Designing a minibinder against a type 1 toxin

The target was the toxin of a type 1 toxin-antitoxin system from Pseudomonadota.

Target sequence: MATTHDIEARQVIHHAATQLADLDFMDQRTAQELSTMAEAVANLFMVVFYQAETGRATHGDFSEAMAAVRQTLKH

Starting binder, 89 residues: MTLAKFLKKFVKLILKKSKKNPKKLIKYMLKMAKLMAKIWFIIVNGSEEESLDDFDFDFDDFDFDDDDEDFNKFPKELLKELLKLKKQR

Computed backbone of the complex, before any changes:
């Protein structure tokens, strides 16, 4: 993946997804959907930040990240 | 760095809002994705000065009828930082 240099950012995203999935304030399916969506949106942040910082992200990187967000909406 | 800081803030906002109104949180994340798409377009194609005044993103859709000012300020802070990073490039 073109974002391996962002190890700290990936760790933040992973912890966030874990915390959301472990919340027991609503049904477990909704918590998992929120976790998956939050992770997809955070990955989109990373792609856009990388492009802003370096100009080296590709349209393919952006399209993949956006497709992941769209996939979380198919419920 | 700056990315990690914004991600940590995003996580805190999500966790806080998920306890109160999960449907509004889903809507917020969709609007955030829409914002990222518009920022991408500006960064890739963009005259930066033209972008700010002609940036037709409706931040009022982020203005949820609650008192959580941090929740409403985050997308504006994110936009400002991303445009700043591009200018420094």
């Amino acid at each position: 993946m073109a974002t391996t240099h962002d190890i700290e950012a990936r760790q933040v995203i992973h912890h966030a997804a874990t915390q959301l999935a472990d919340l027991d304030f609503m049904d477990q399916r909704t918590a998992q959907e929120l976790s998956t969506m939050a992770e997809a949106v955070a990955n989109l942040f990373m792609v856009v930040f990388y492009q802003a910082e370096t100009g080296r992200a590709t349209h393919g990187d952006f399209s993949e990240a956006m497709a992941a967000v769209r996939q979380t909406l198919k419920h | 760095m700056t990315l990690a800081k914004f991600l940590k803030k995003f996580v805190k906002l999500i966790l806080k809002k998920s306890k109160k109104n999960p449907k509004k949180l889903i809507k917020y994340m969709l609007k955030m994705a829409k914002l990222m798409a518009k920022i991408w377009f500006i960064i890739v194609n963009g005259s930066e000065e033209e972008s700010l005044d002609d940036f037709d993103f409706d931040f009022d859709d982020f203005d949820f009828d609650d008192d959580d000012e941090d929740f409403n300020k985050f997308p504006k802070e994110l936009l400002k930082e991303l445009l700043k990073l591009k200018k420094q490039r």

The site was a largely helical, hydrophobic surface that included target F45, V48 and F49, with polar residues such as E8, Q51 and E53 at its margins. The binder met it with three helices. All structures and binding outcomes here are computational predictions, not assay results.

Round 1. The substitutions F74->I/K86->E, both in binder helix 3, were predicted to bind worse than the start, which remained the running best. F74 had packed against target F45, whereas isoleucine found no steady partner. Position 86 only grazed target A52 with either charge, so the lost aromatic contact was the likelier cause.

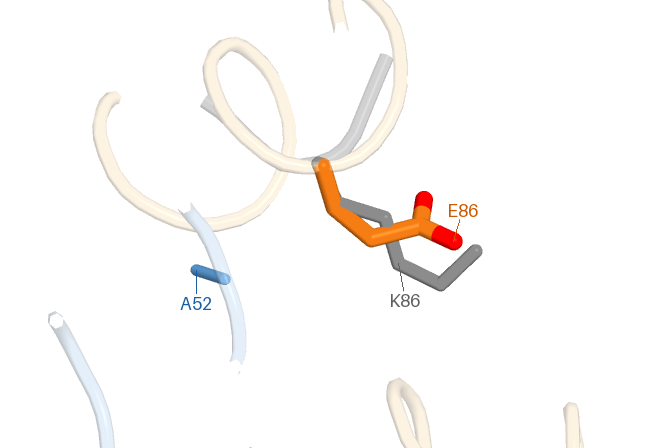
Binder K86->E beside target A52, with the old side chain gray, the new one orange and target residues blue. These views use one predicted model apiece and draw its polar contacts as dashes; the text counts only contacts that most of the models share.

Round 2. L3->A/M36->L left predicted affinity about the same and was not kept. In helix 1, alanine gave up target A9 but still reached M46 and F49. In helix 2, leucine covered target L44, F45 and V48 as methionine had, which suggested that either hydrophobic side chain could fill this space.

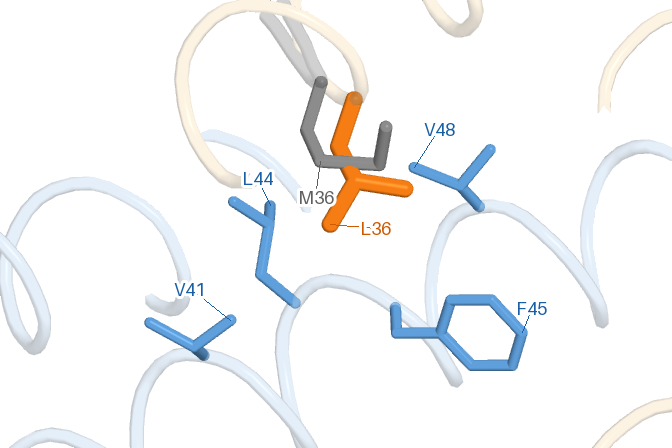
Binder M36->L with target V41, L44, F45 and V48.

Round 3. K19->M/W40->I/R89->Y ranked far worse and was dropped. The variant could not be placed reliably on the target, so only the old contacts offered clues. Binder K19 had merely brushed target F25, but W40 in helix 2 had spanned target V48, Q51, A57, T58 and F62. The terminal R89 had hydrogen-bonded to the backbone of target Q51. Losing the broad ring, the arginine or both plausibly removed an anchor.

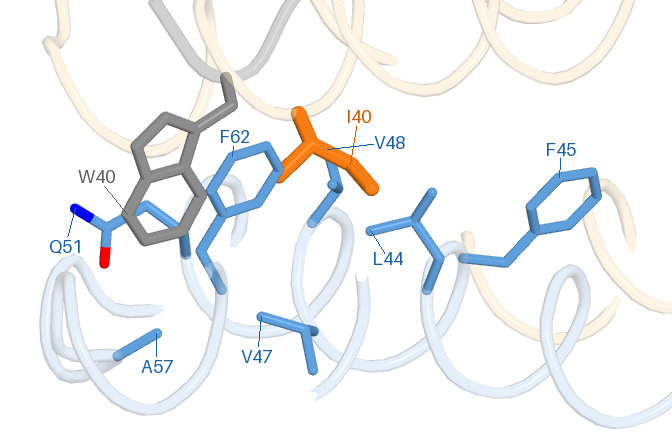
Binder W40->I, laid onto the earlier design's pose, with target L44, F45, V47, V48, Q51, A57 and F62.

Round 4. With L7->F/F10->H/I39->Q, predicted affinity fell, and the start was retained. In helix 1, L7 had lain against target A9, I13, A42 and F45, while phenylalanine met V41 and F45. The more polar H10 lost its predecessor's hold on target V41 and F45. Binder position 39 remained marginal, so the disturbed helix 1 packing seemed the better explanation.

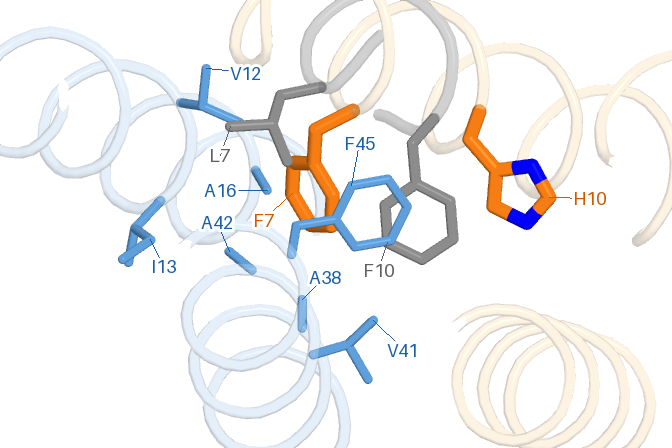
Binder L7->F/F10->H with target V12, I13, A16, A38, V41, A42 and F45.

Round 5. L25->F/F74->N/L85->H was computed to be unfavorable and was discarded. The pose shifted, and the new ring in helix 2 reached target L20 and A38 as well as L34. In helix 3, however, N74 lost target F45, and H85 lost target F49, A52 and E53. These polar replacements may have cost more than the ring could add.

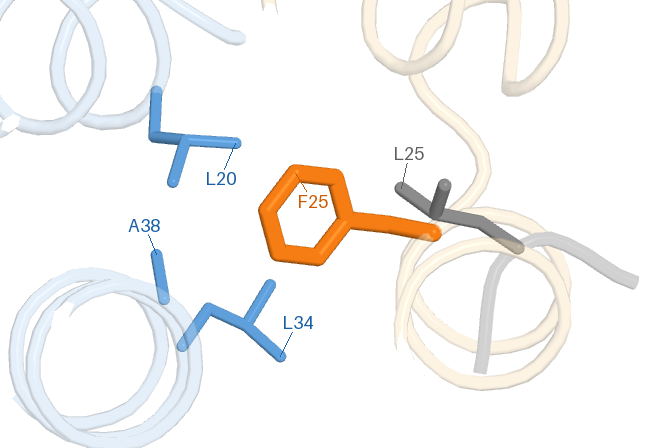
Binder L25->F with target L20, L34 and A38.

Round 6. M1->S/L3->A/D56->A was predicted to bind better and became the running best. Binder M1 had only skimmed target E8, but S1 hydrogen-bonded to target D6 and, through backbone, to E8. A small hydroxyl side chain suits such an acidic edge. Binder A3 kept only target F49, while loop position 56 made no lasting contact before or after. The new hydrogen bonds were a plausible, though not isolated, source of the gain.

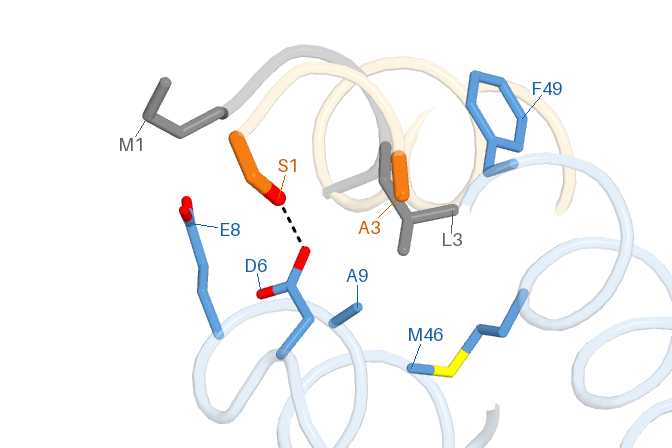
Binder L3->A/M1->S with target D6, E8, A9, M46 and F49.

Round 7. S18->N/L30->E/L78->Q ranked worse and was set aside. N18 in helix 1 lost the serine's faint contacts around target L20. E30 in helix 2 still touched target L73, and Q78 in helix 3 still touched target F45 and F49. With those partners unchanged, the penalty probably came from putting charged or polar groups against nonpolar side chains.

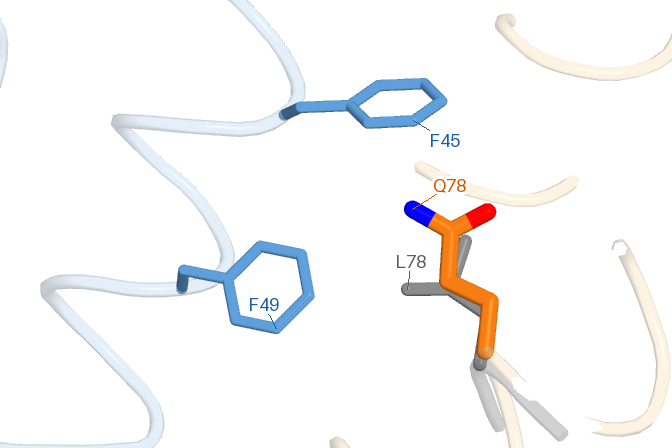
Binder L78->Q with target F45 and F49.

Round 8. Predicted affinity fell with V11->S/L78->W, so neither was kept. Valine in helix 1 had packed on target A16, which serine scarcely reached. Tryptophan added target V48 to the leucine's partners, F45 and F49. Either the loss of nonpolar surface at binder position 11 outweighed this, or the large ring fitted poorly.

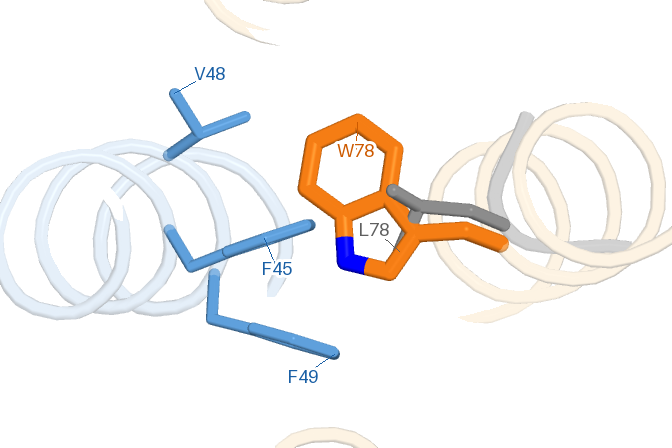
Binder L78->W with target F45, V48 and F49.

Round 9. L85->H/R89->K was predicted to bind worse and was not adopted. Histidine retained only a glancing contact with target A52. Lysine preserved the charge but lost the hydrogen bond to the target Q51 backbone and the packing on E53, T54 and G55. Positive charge alone thus seemed insufficient to hold the binder's C-terminus in place.

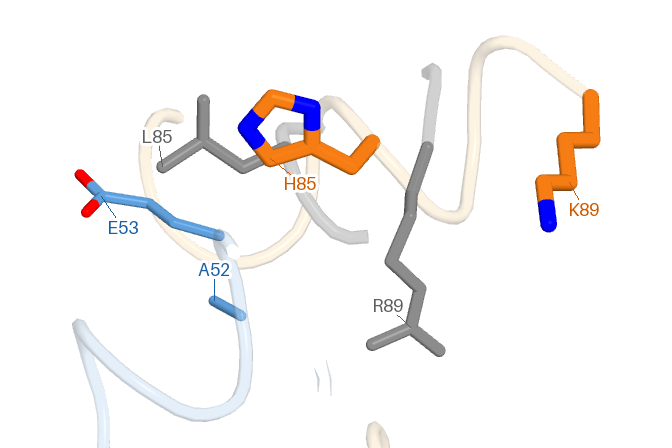
Binder R89->K/L85->H, with the old binder laid onto the new pose, near target A52 and E53.

Round 10. V11->F/M36->L/I43->L was computed to be favorable, and all three entered the running best. Where valine had met only target A16, F11 also reached I13, L20, A38 and A42, apparently filling a hydrophobic hollow between target helices. Both helix 2 leucines kept their predecessors' partners: target L44, F45 and V48 for L36, and target Q51 and A52 for L43. That made F11 the likeliest contributor, although it was not tested alone.

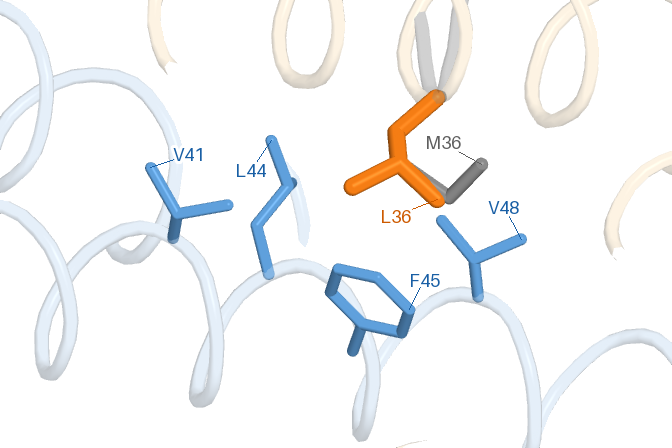
Binder M36->L with target V41, L44, F45 and V48.

Round 11. A3->T/L82->A ranked about level with the running best, which stood. Threonine touched target M46 in addition to F49. Alanine in helix 3 gave up the leucine's packing on target V48 and F49, while binder E81 came against F49. Either both positions were tolerant or small effects cancelled.

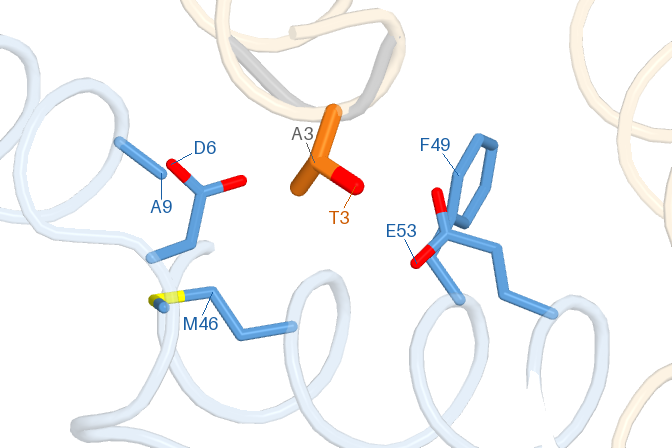
Binder A3->T with target D6, A9, M46, F49 and E53.

Round 12. F11->L/I14->W, both in helix 1, lowered predicted affinity and was dropped. Leucine held only target A16, vacating most of the hollow. Tryptophan extended from target L20 to L34 and A38, yet bulk one turn along the helix apparently could not replace the ring at position 11.

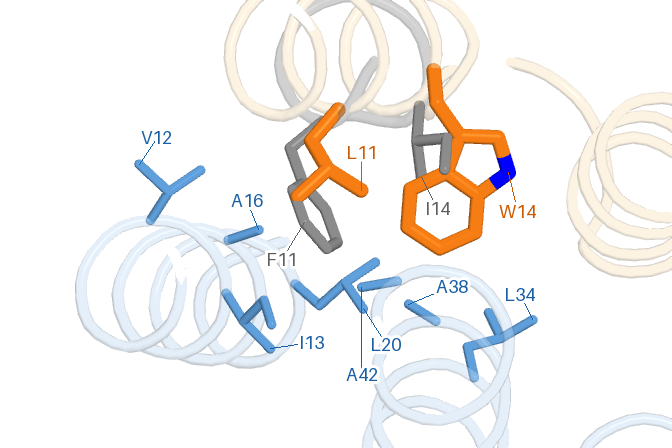
Binder F11->L/I14->W with target V12, I13, A16, L20, L34, A38 and A42.

Round 13. L25->A/K34->N, both in helix 2, ranked better and was carried forward. Alanine nearly lost the leucine's contact with target L34, and binder position 34 had no steady partner in either form. These contacts did not explain the gain. Elsewhere, binder F11, P22 and F41 picked up target V12, T30 and F62, respectively, perhaps because the helices settled differently.

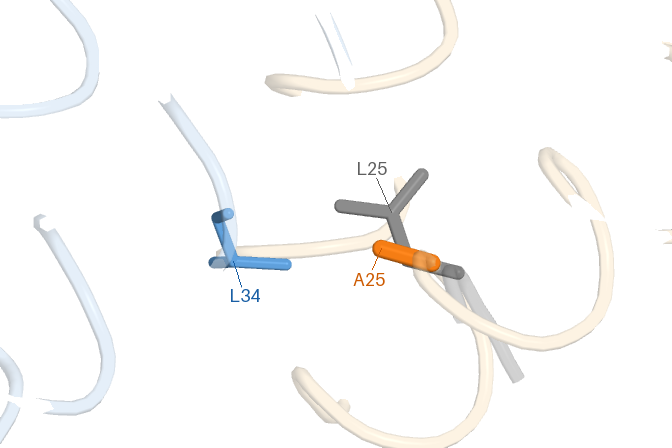
Binder L25->A beside target L34.

Round 14. S1->G/A33->L was computed to be unfavorable, leaving the running best unchanged. Glycine kept the backbone hydrogen bond to target E8 but, lacking a hydroxyl, lost the bond to D6. Leucine in helix 2 packed on target M66 and V69, which alanine had only brushed, while binder I26 and A37 lost target L34 and F62, respectively. The missing bond or crowding could have been responsible.

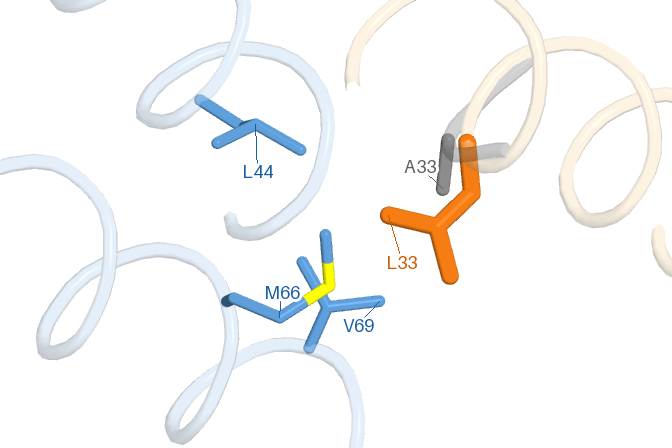
Binder A33->L with target L44, M66 and V69.

Round 15. F10->V/I26->E was predicted to bind far worse and was discarded. The smaller V10 kept target F45 but lost V41. In helix 2, isoleucine had packed on target L34 and M37, whereas glutamate lay against M37 and L73. Stripping water from a carboxylate with no compensating partner is costly, and probably compounded the loss of the ring.

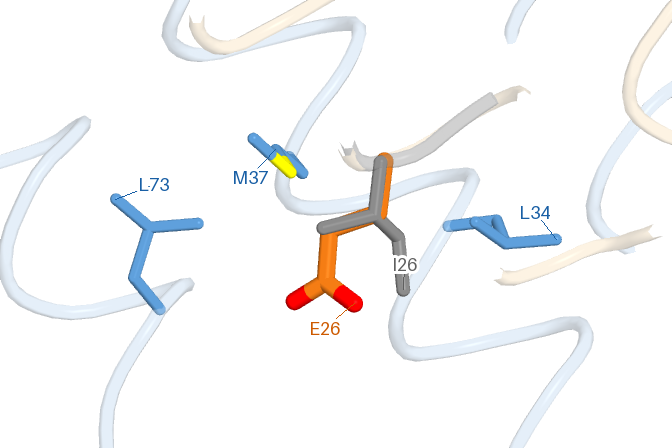
Binder I26->E with target L34, M37 and L73.

Round 16. Predicted affinity was essentially unchanged by L30->M/L36->T/D54->W, which was not kept. Binder M30 retained target L73 but lost M37, and T36 still met target L44, F45 and V48. In the loop, W54 traded a backbone hydrogen bond to target R70 for packing on F62. That packing may have offset small losses elsewhere.

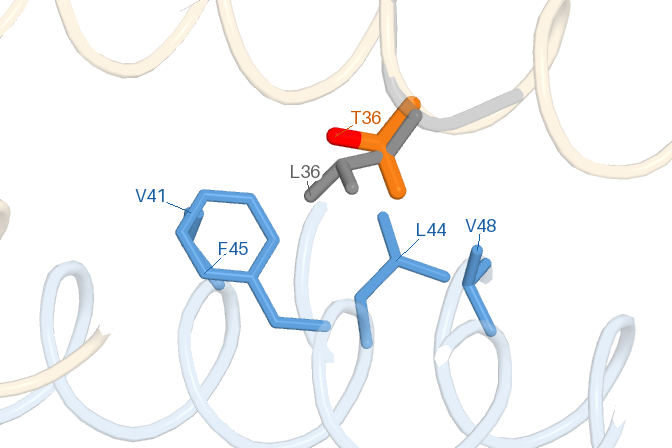
Binder L36->T with target V41, L44, F45 and V48.

Round 17. A4->R/L7->F/D54->V ranked far worse and was dropped. In helix 1, arginine left target E8 and A9 for V12, and phenylalanine gained target V12 and A16 but lost M46. Binder S1 lost its hydrogen bonds, suggesting that the added bulk displaced the start of the helix. V54 lost the bond to target R70, although round 16 had absorbed that same loss.

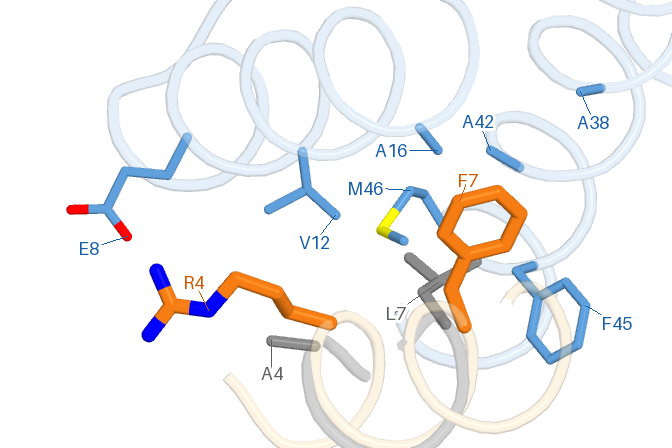
Binder L7->F/A4->R with target E8, V12, A16, A38, A42, F45 and M46.

The best design was that of round 13, carrying M1->S/L3->A/V11->F/L25->A/K34->N/M36->L/I43->L/D56->A. It was predicted to bind far better than the start, with a confidently modelled interface.

Final sequence: STAAKFLKKFFKLILKKSKKNPKKAIKYMLKMANLLAKIWFILVNGSEEESLDDFAFDFDDFDFDDDDEDFNKFPKELLKELLKLKKQR

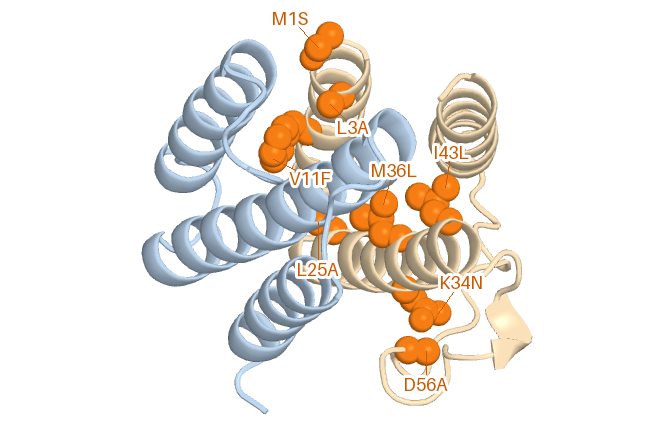
The final complex, with the target pale blue, the binder pale orange and side chains that differ from the start as orange spheres.

Because substitutions always came in groups, preferences at single positions remain inferences. The predictions favored a well-fitted hydrophobic core: binder L7, F10 and F11 against the target surface from I13 and A16 to V41 and F45, and binder I26 and L30 near target M37. They also favored the broad W40 ring beside target Q51 and F62, with binder F74, L78 and L85 covering target F45, F49 and A52. At the edges, they favored hydrogen bonds from binder S1 to target D6 and E8, and from binder R89 to the target Q51 backbone. Binder position 36 accepted methionine, leucine or threonine, and alanine sufficed at positions 3 and 25.

The predictions argued against glutamate at binder position 26 or 30, polar replacements at 10, 11, 74, 78 or 85, and shrinking the rings at 10, 11, 40 or 74. Added bulk at binder position 4, 7, 14, 25, 33 or 78 appeared only in designs that ranked worse, so a longer reach across the target was no guarantee of better predicted binding.